User: The target is a 4'-phosphopantetheinyl transferase superfamily protein from Mycobacterium.

Target sequence: MVGRSGAVRSVGIDAEPHDVLPNGVLDAISLPAERAELSRSMPAGLHWDRILFCAKEATYKAWFPLTERWLGFEDAHITFDADASGMTGRFRSRILIDPSALSGPPLTTLSGRWSVERGLVLTAIVL

Starting nanobody, numbered sequentially along the chain: QVQLQESGGGLVQPGGSLRLSCAASGTFDKIPGLGWYRQAPGKERELVASINFRDFAMYAESVEGRFTISRDNVKNTLYLQMNSLKPEDTAMYYCRDGKSSSWGQGTQVTVSS

The two are predicted to dock like this:
């Protein structure tokens, strides 16, 4: 065997039902700019409120082991793109607070992927 | 501003257990994230545990496996079950809504023989 395991700094993964968030939750987990961007720029037919929540959770899950600091929902600005299928794509989490980690380079932007398949939303960040 | 009040601290021997409570003045179900912090003498406050509205919890490495965060949406109370306590867990403990800019009075936990 010639291969060796790759180094991974952190991982954040979230899985959610592909359905609307409960009333009031979107406002609590999103920035006004994020809501405007989702309503204008994203493929129709998906629950972007849930996808946004799923991406924010993946961001926190990747962030916390490297910082051991709170990252509130308003502390990250998430932007999305979609590939040709419209059912998968990438996202970026721009950190809006001190991006310093316990060790290693600061976490100014985290990059991840999203997908919707068979009633589930999945998001993943690998650093 | 949501008002949070901590209780349940005390003096305990190493290896002992305590359960902290945090009572909220409002409902928890719209608060997307809650956390417990601690501050030891001469140190900065540190996040110990967090829990989101889906009941997903994260823990600082120093407490993982020993502490359990939970919440009761009927009583609007956040809990921290602390087991296998060590002298380094001695600190003032605070609960916080992730959006709050102010801290409560906290509850003191002291672990000593």
């Amino acid at each position: 065997m010639v291969g060796r395991s790759g180094a991974v700094r952190s991982v954040g993964i979230d899985a959610e039902p592909h359905d609307v968030l409960p009333n009031g939750v979107l406002d609590a987990i999103s920035l006004p700019a994020e809501r405007a961007e989702l309503s204008r720029s994203m493929p129709a037919g998906l629950h972007w409120d849930r996808i946004l929540f799923c991406a924010k959770e993946a961001t926190y899950k990747a962030w916390f082991p490297l910082t051991e600091r709170w990252l509130g929902f308003e502390d990250a600005h998430i932007t999305f793109d979609a590939d040709a299928s419209g059912m998968t794509g990438r996202f970026r989490s721009r950190i809006l607070i001190d991006p310093s980690a316990l060790s290693g380079p600061p976490l100014t932007t985290l990059s991840g992927r999203w997908s919707v398949e068979r009633g589930l939303v999945l998001t993943a960040i690998v650093l | 501003q949501v008002q949070l009040q901590e209780s349940g601290g005390g003096l305990v021997q190493p290896g002992g257990s305590l359960r902290l409570s945090c009572a909220a003045s409002g409902t928890f179900d719209k608060i997307p994230g809650l956390g417990w912090y601690r501050q030891a003498p001469g140190k900065e406050r540190e996040l110990v545990a967090s829990i989101n509205f889906r009941d997903f919890a994260m823990y600082a490495e120093s407490v993982e496996g020993r502490f359990t965060i939970s919440r009761d949406n009927v009583k609007n109370t956040l809990y921290l079950q602390m087991n296998s306590l060590k002298p380094e867990d001695t600190a003032m403990y605070y609960c916080r809504d992730g959006k709050s800019s102010s801290w409560g009075q906290g509850t003191q936990v002291t672990v000593s023989s």

All structures and binding effects here are computed predictions, not measurements.

What does F53S do in the nanobody's CDR2?

Advisor: Predicted affinity decreases sharply. The binder's F53 rests against V25 and F53 of the target, and with serine there the complex has no reliable predicted structure. A small polar side chain probably cannot cover this hydrophobic patch. The starting design remains the parent sequence.

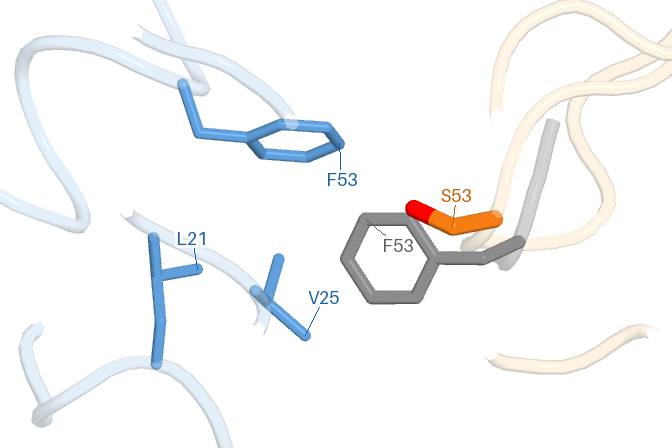
F53S overlaid on the parent's pose near target L21, V25 and F53, with the old side chain gray, the new one orange and target residues blue. Here and below, any dashes link polar atoms that lie close in one sampled model; the discussion ignores those that don't recur across predictions.

User: What about S50I with R54Q, both in CDR2?

Advisor: This mutant is far inferior by the score, and its placement is uncertain. In the parent, binder S50 hydrogen-bonds to target Y60 and sits against W70, while binder R54 forms a salt bridge with target E16. Isoleucine has no hydroxyl and glutamine no charge, so either loss could matter.

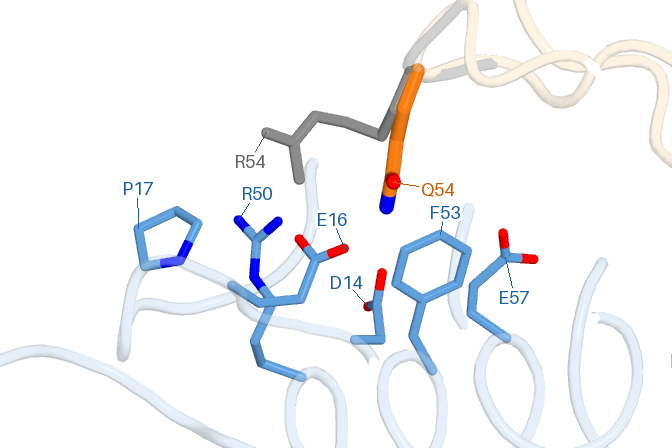
R54Q overlaid on the parent's pose, near target E16, R50 and F53.

User: And K99S in CDR3?

Advisor: Predicted binding is essentially unchanged. The binder's lysine donates a hydrogen bond to the backbone of target A28, whereas serine only grazes target E74. That bond appears dispensable, but the swap brings no gain and the parent keeps K99.

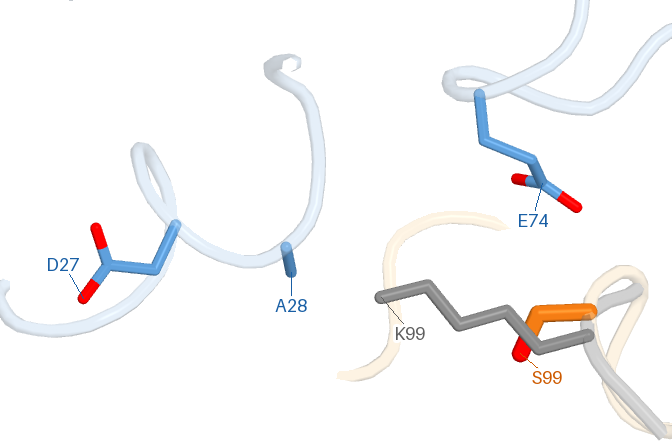
K99S with target D27, A28 and E74.

User: How does G33T in CDR1 fare alongside F53Y and Y59N?

Advisor: The mutant is predicted to bind more weakly. Binder T33 leans on target W70, which glycine only brushes. Binder Y53 still meets target F53 and adds P22 and a hydrogen bond to R50, but loses V25. Position 59 stays marginal. Elsewhere, binder Y37 gains target W70 as S50 loses it, and binder R54 trades target F53 for P17. This rearrangement may cost more than it gains, though no single swap can be blamed.

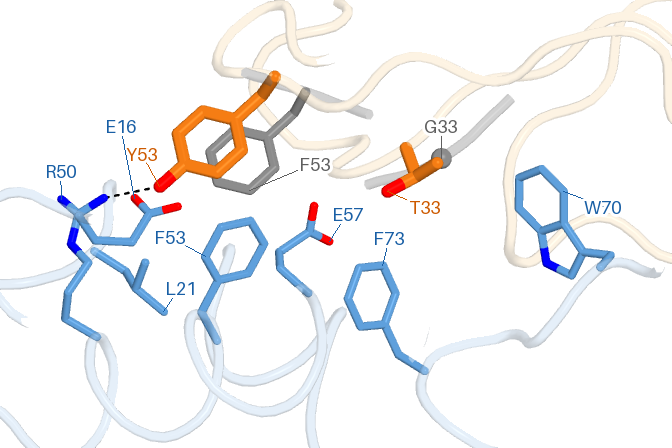
F53Y and G33T with target R50, F53, W70 and F73.

User: What happens with G33F and S50G?

Advisor: Predicted binding is greatly reduced, with no dependable pose. Binder G33 lies near target W70 and F73, where a rigid ring might fit poorly. Glycine at binder position 50 also gives up the hydrogen bond to target Y60. The two effects cannot be separated.

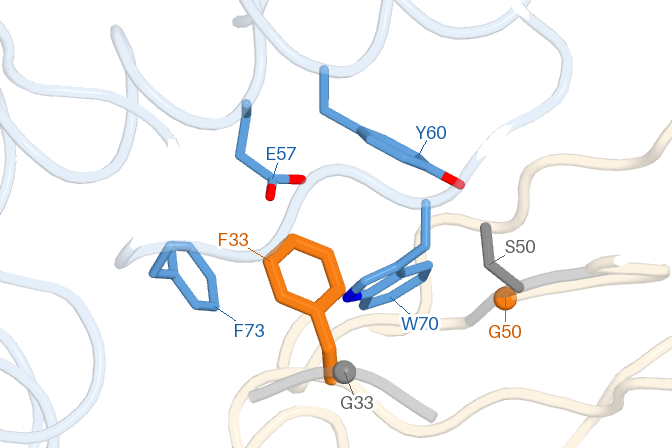
G33F and S50G with target Y60, W70 and F73.

User: Suppose S50M, N52R and K99Y go in together.

Advisor: Predicted affinity decreases. Binder M50 still touches target Y60 and W70 but lacks serine's hydrogen bond. Binder N52 hydrogen-bonds to target E57; arginine turns that into a salt bridge and reaches Y60, F73 and the L71 backbone. Binder Y99 exchanges the bond to target A28 for contact with E74, and binder R54 slips off target F53. The losses may outweigh the arginine's new contacts, but its own effect is unknown.

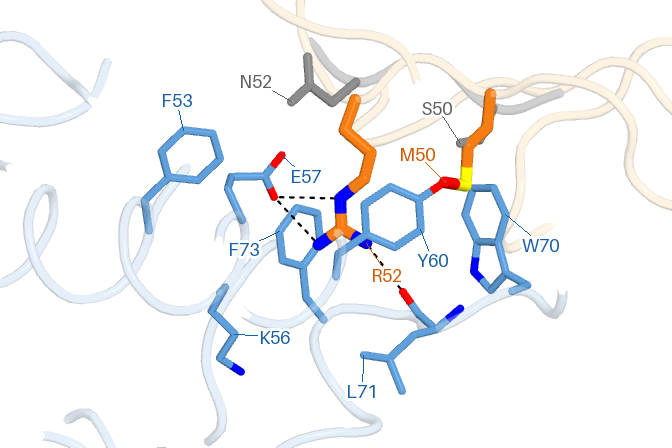
N52R and S50M with target E57, Y60, W70, L71 and F73.

User: What does R54W do alone?

Advisor: It makes the mutant far inferior by the score, and the binding mode is unresolved. Binder R54 pairs with target E16 and lies along target F53. Tryptophan offers bulk but no charge, which suggests that the salt bridge is valuable despite the positive target R50 nearby.

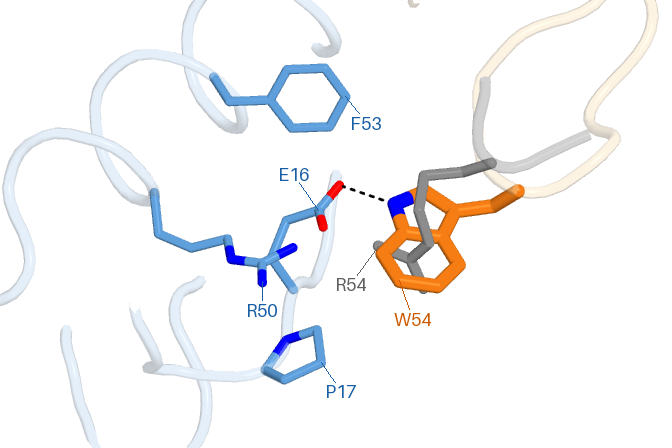
R54W with target E16, P17, R50 and F53.

User: And S50Q alone?

Advisor: This mutant is predicted to bind much more weakly and finds no convincing pose. Binder S50 nestles against target Y60 and W70. Glutamine can also hydrogen-bond, but its longer side chain probably cannot reproduce serine's geometry with Y60.

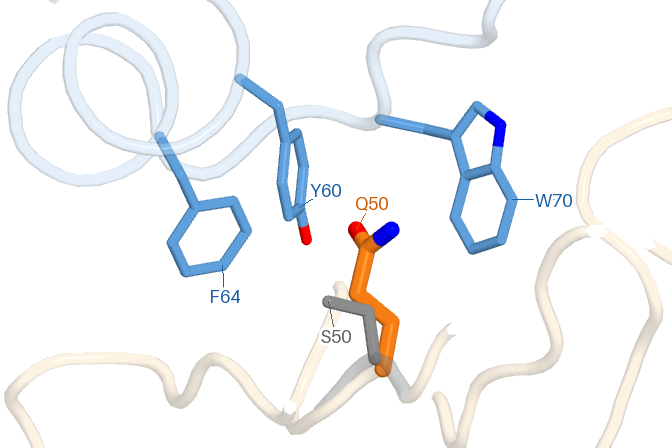
S50Q with target Y60, F64 and W70.

User: How about L34F, M58Y and K99R?

Advisor: Predicted binding is reduced. Binder M58, in CDR2, covers target Y60, K61, F64 and P65; tyrosine loses P65 and adds a hydrogen bond to E57. Binder R99 touches target A28 without lysine's hydrogen bond, and position 34 only skims target W70 either way. These modest differences do not clearly explain the decline.

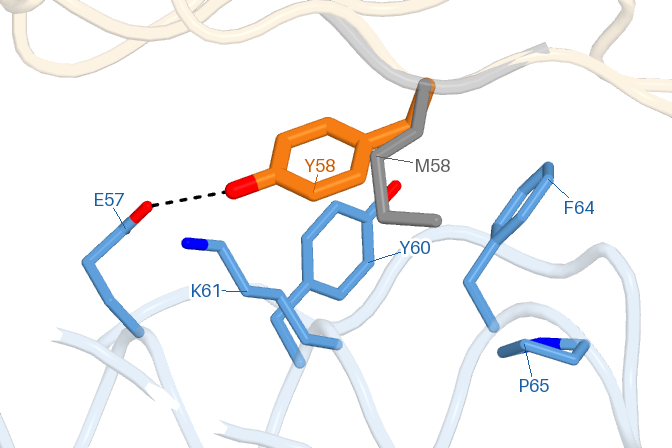
M58Y with target E57, Y60, K61, F64 and P65.

User: What comes of L34R, F53P and R54P?

Advisor: Predicted affinity decreases steeply, and no trustworthy complex emerges. The prolines remove both the binder's ring against target V25 and F53 and its charge facing target E16, and they may distort CDR2. Binder L34 has little target contact, but arginine there could disturb the nanobody's fold.

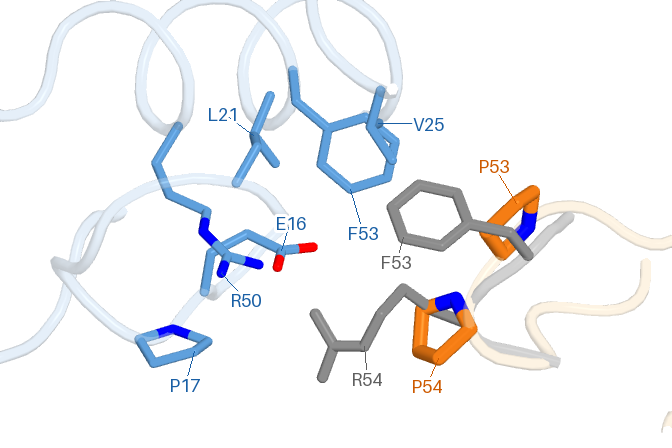
F53P and R54P overlaid on the parent's pose, near target E16, V25 and F53.

User: And G33K with N52Y and F56D?

Advisor: By the score this mutant is far inferior, with no clear placement on the target. Tyrosine replaces binder N52, a hydrogen-bond partner of target E57, and aspartate replaces the binder ring lying against target K61. Lysine adds length and charge near target W70 and F73. Any of the three could be responsible.

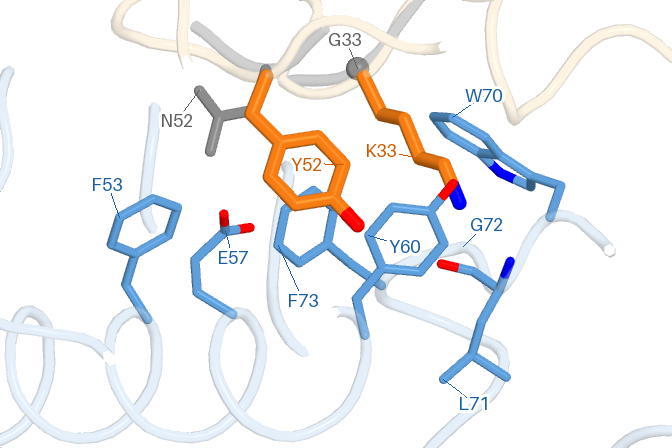
N52Y and G33K overlaid on the parent's pose, near target E57, Y60, W70 and F73.

User: What about K30R with M58L?

Advisor: Predicted binding is improved. Binder L58 keeps methionine's contacts with target Y60, K61 and F64, though not P65. Binder position 30, in CDR1, shifts from a faint touch on target A28 to faint touches on N23, G24 and V25. The less flexible leucine may suit this hydrophobic surface, but the contacts do not settle which swap helps. Both enter the parent sequence.

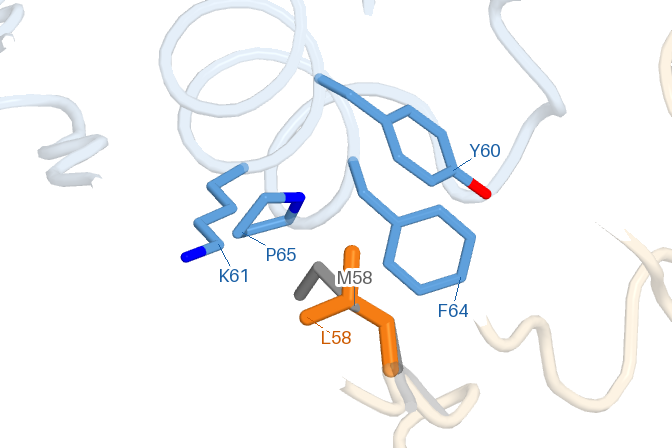
M58L with target Y60, K61, F64 and P65.

User: What does L58E do to that parent?

Advisor: Predicted affinity decreases greatly, and the pose becomes unreliable. Although target K61 might seem a partner for glutamate, binder L58 also lies against the rings of target Y60 and F64. Burying a charge there is probably costly.

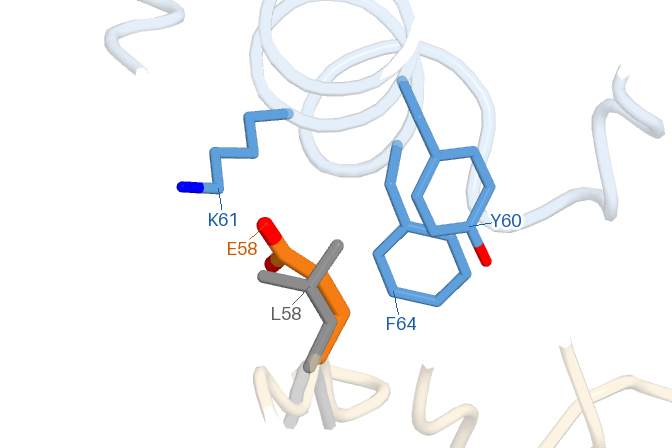
L58E with target Y60, K61 and F64.

User: How do F53I and G98P fare?

Advisor: The pair is predicted to bind far more weakly, without a settled pose. In this parent, binder F53 spans target P22, V25 and F53, which branched isoleucine may cover less well. Binder G98 lightly touches target W70 and E74, and proline could strain CDR3 there. Neither explanation is tested separately.

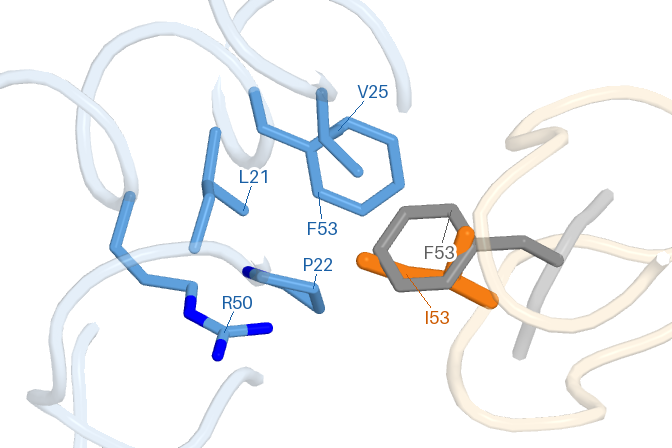
F53I with target P22, V25 and F53.

User: What about P32L, G35T and G98A?

Advisor: Predicted binding is strongly reduced, and the complex is poorly defined. Binder P32, in CDR1, fits against target A28, I29 and F73, while both binder glycines lie near target W70. All three swaps add bulk, so crowding is plausible, though its source is unclear.

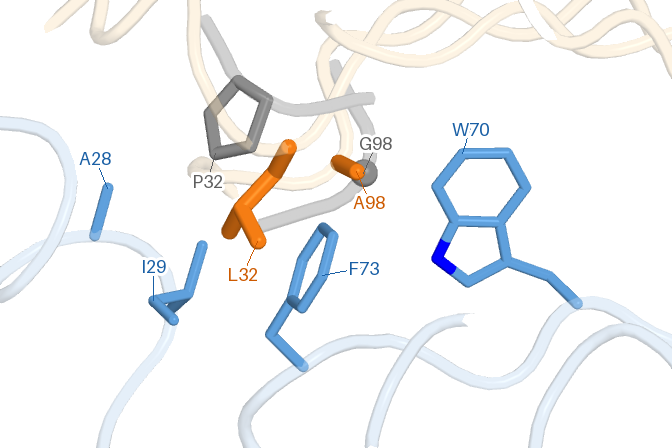
P32L and G98A overlaid on the parent's pose, near target A28, I29, W70 and F73.

User: And P32L paired with L58N?

Advisor: This mutant is also far inferior by the score and lacks a credible pose. Leucine may be too long for the site by target I29 and F73, and asparagine puts a polar group against target Y60 and F64. Both mutants containing P32L fare badly, but each carries other swaps.

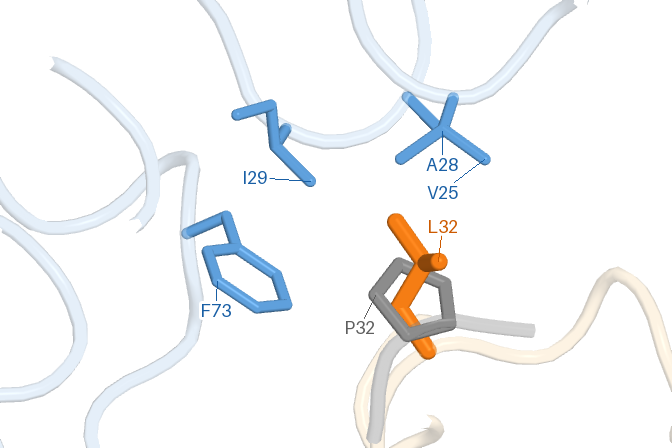
P32L with target V25, A28, I29 and F73.

User: What does G33R do alone?

Advisor: Predicted affinity increases greatly. Where glycine only brushes target W70 and F73, binder R33 lies against Y60, W70 and F73, forms a salt bridge with E57 and hydrogen-bonds to the L71 backbone. Its long stem and flat, charged tip seem well matched to an aromatic pocket containing an acid. Threonine and phenylalanine cannot offer that combination, and lysine's effect is obscured by its companion swaps. G33R joins the parent sequence.

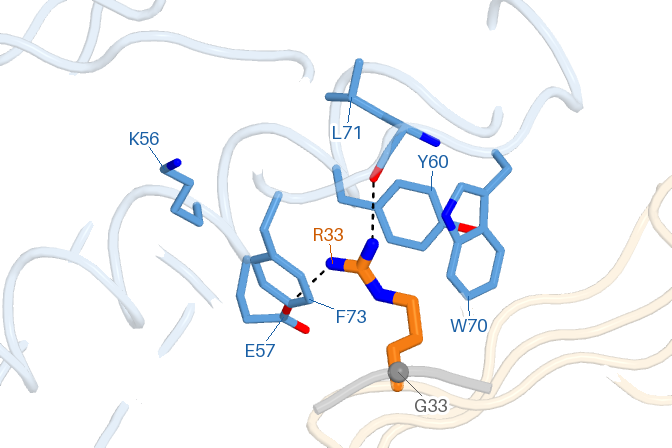
G33R with target E57, Y60, W70, L71 and F73.

User: What happens with G35I, S50N and Y59K?

Advisor: Predicted binding is greatly reduced. Binder I35 gains contact with target W70, while binder N50 keeps the hydrogen bond to target Y60 but loses W70. Position 59 still only grazes target F64. Altered packing around W70 may be the cost, although the contacts hardly explain so large a drop.

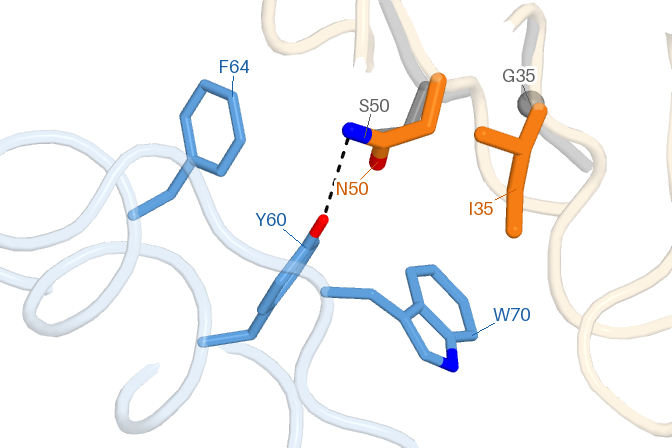
S50N and G35I with target Y60, F64 and W70.

User: And P32V, L34M and F56S?

Advisor: This mutant is predicted to bind more tightly. Binder V32 holds target I29 and F73 but loses A28, M34 remains marginal at target W70, and S56 gives up most of phenylalanine's contact with target K61. Binder N52 sits less snugly against target E57 but keeps its hydrogen bond. Contacts are mostly lost, so they do not explain the gain, and no single swap earns the credit. All three are carried forward.

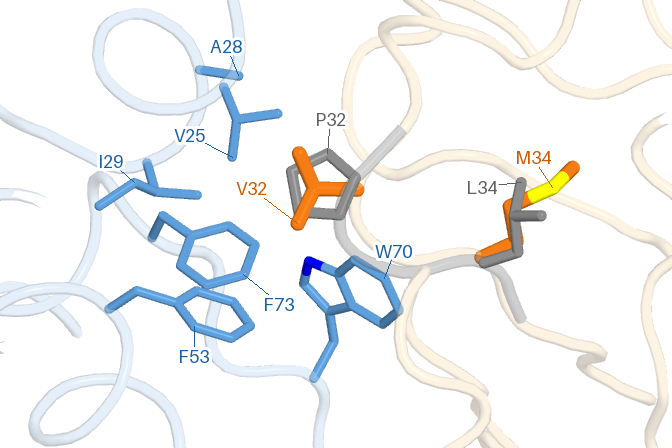
P32V and L34M with target A28, I29, W70 and F73.

User: Which design is best overall, and what does this target want from a binder?

Advisor: The best carries K30R, P32V, G33R, L34M, F56S and M58L. It is far superior to the start by the score, and its interface is predicted with confidence.

Final sequence: QVQLQESGGGLVQPGGSLRLSCAASGTFDRIVRMGWYRQAPGKERELVASINFRDSALYAESVEGRFTISRDNVKNTLYLQMNSLKPEDTAMYYCRDGKSSSWGQGTQVTVSS

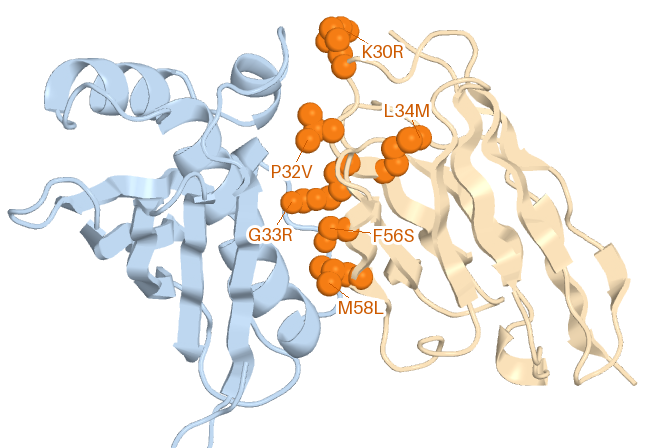
The whole final complex, with the target pale blue, the binder pale orange and side chains that differ from the start as orange spheres.

The predictions favor arginine at binder position 33, reaching target E57 and the L71 backbone among Y60, W70 and F73. It is the only swap shown to help on its own. Around it, they favor serine at binder position 50 and asparagine at 52, hydrogen-bonding to target Y60 and E57, and arginine at 54 to pair with target E16.

Nonpolar side chains carry much of the rest: phenylalanine at binder position 53 for target P22, V25 and F53, leucine at 58 for target Y60, K61 and F64, and a compact valine or proline at 32 for target I29 and F73. The framework's L47 against target F64 and W70, and its E61 with a backbone hydrogen bond to target E68, also appear in the final interface but are untested. Binder positions 56 and 99 seem to tolerate serine.

The clearest swaps to avoid are serine at binder position 53, glutamine at 50, tryptophan at 54 and glutamate at 58. Leucine at 32 and replacements for the glycines at 35 and 98 are also disfavored, though only in combination with other swaps. Extra contacts alone do not ensure tighter predicted binding, and the predictions favor filling the pocket beside target E57 while preserving the fit around it.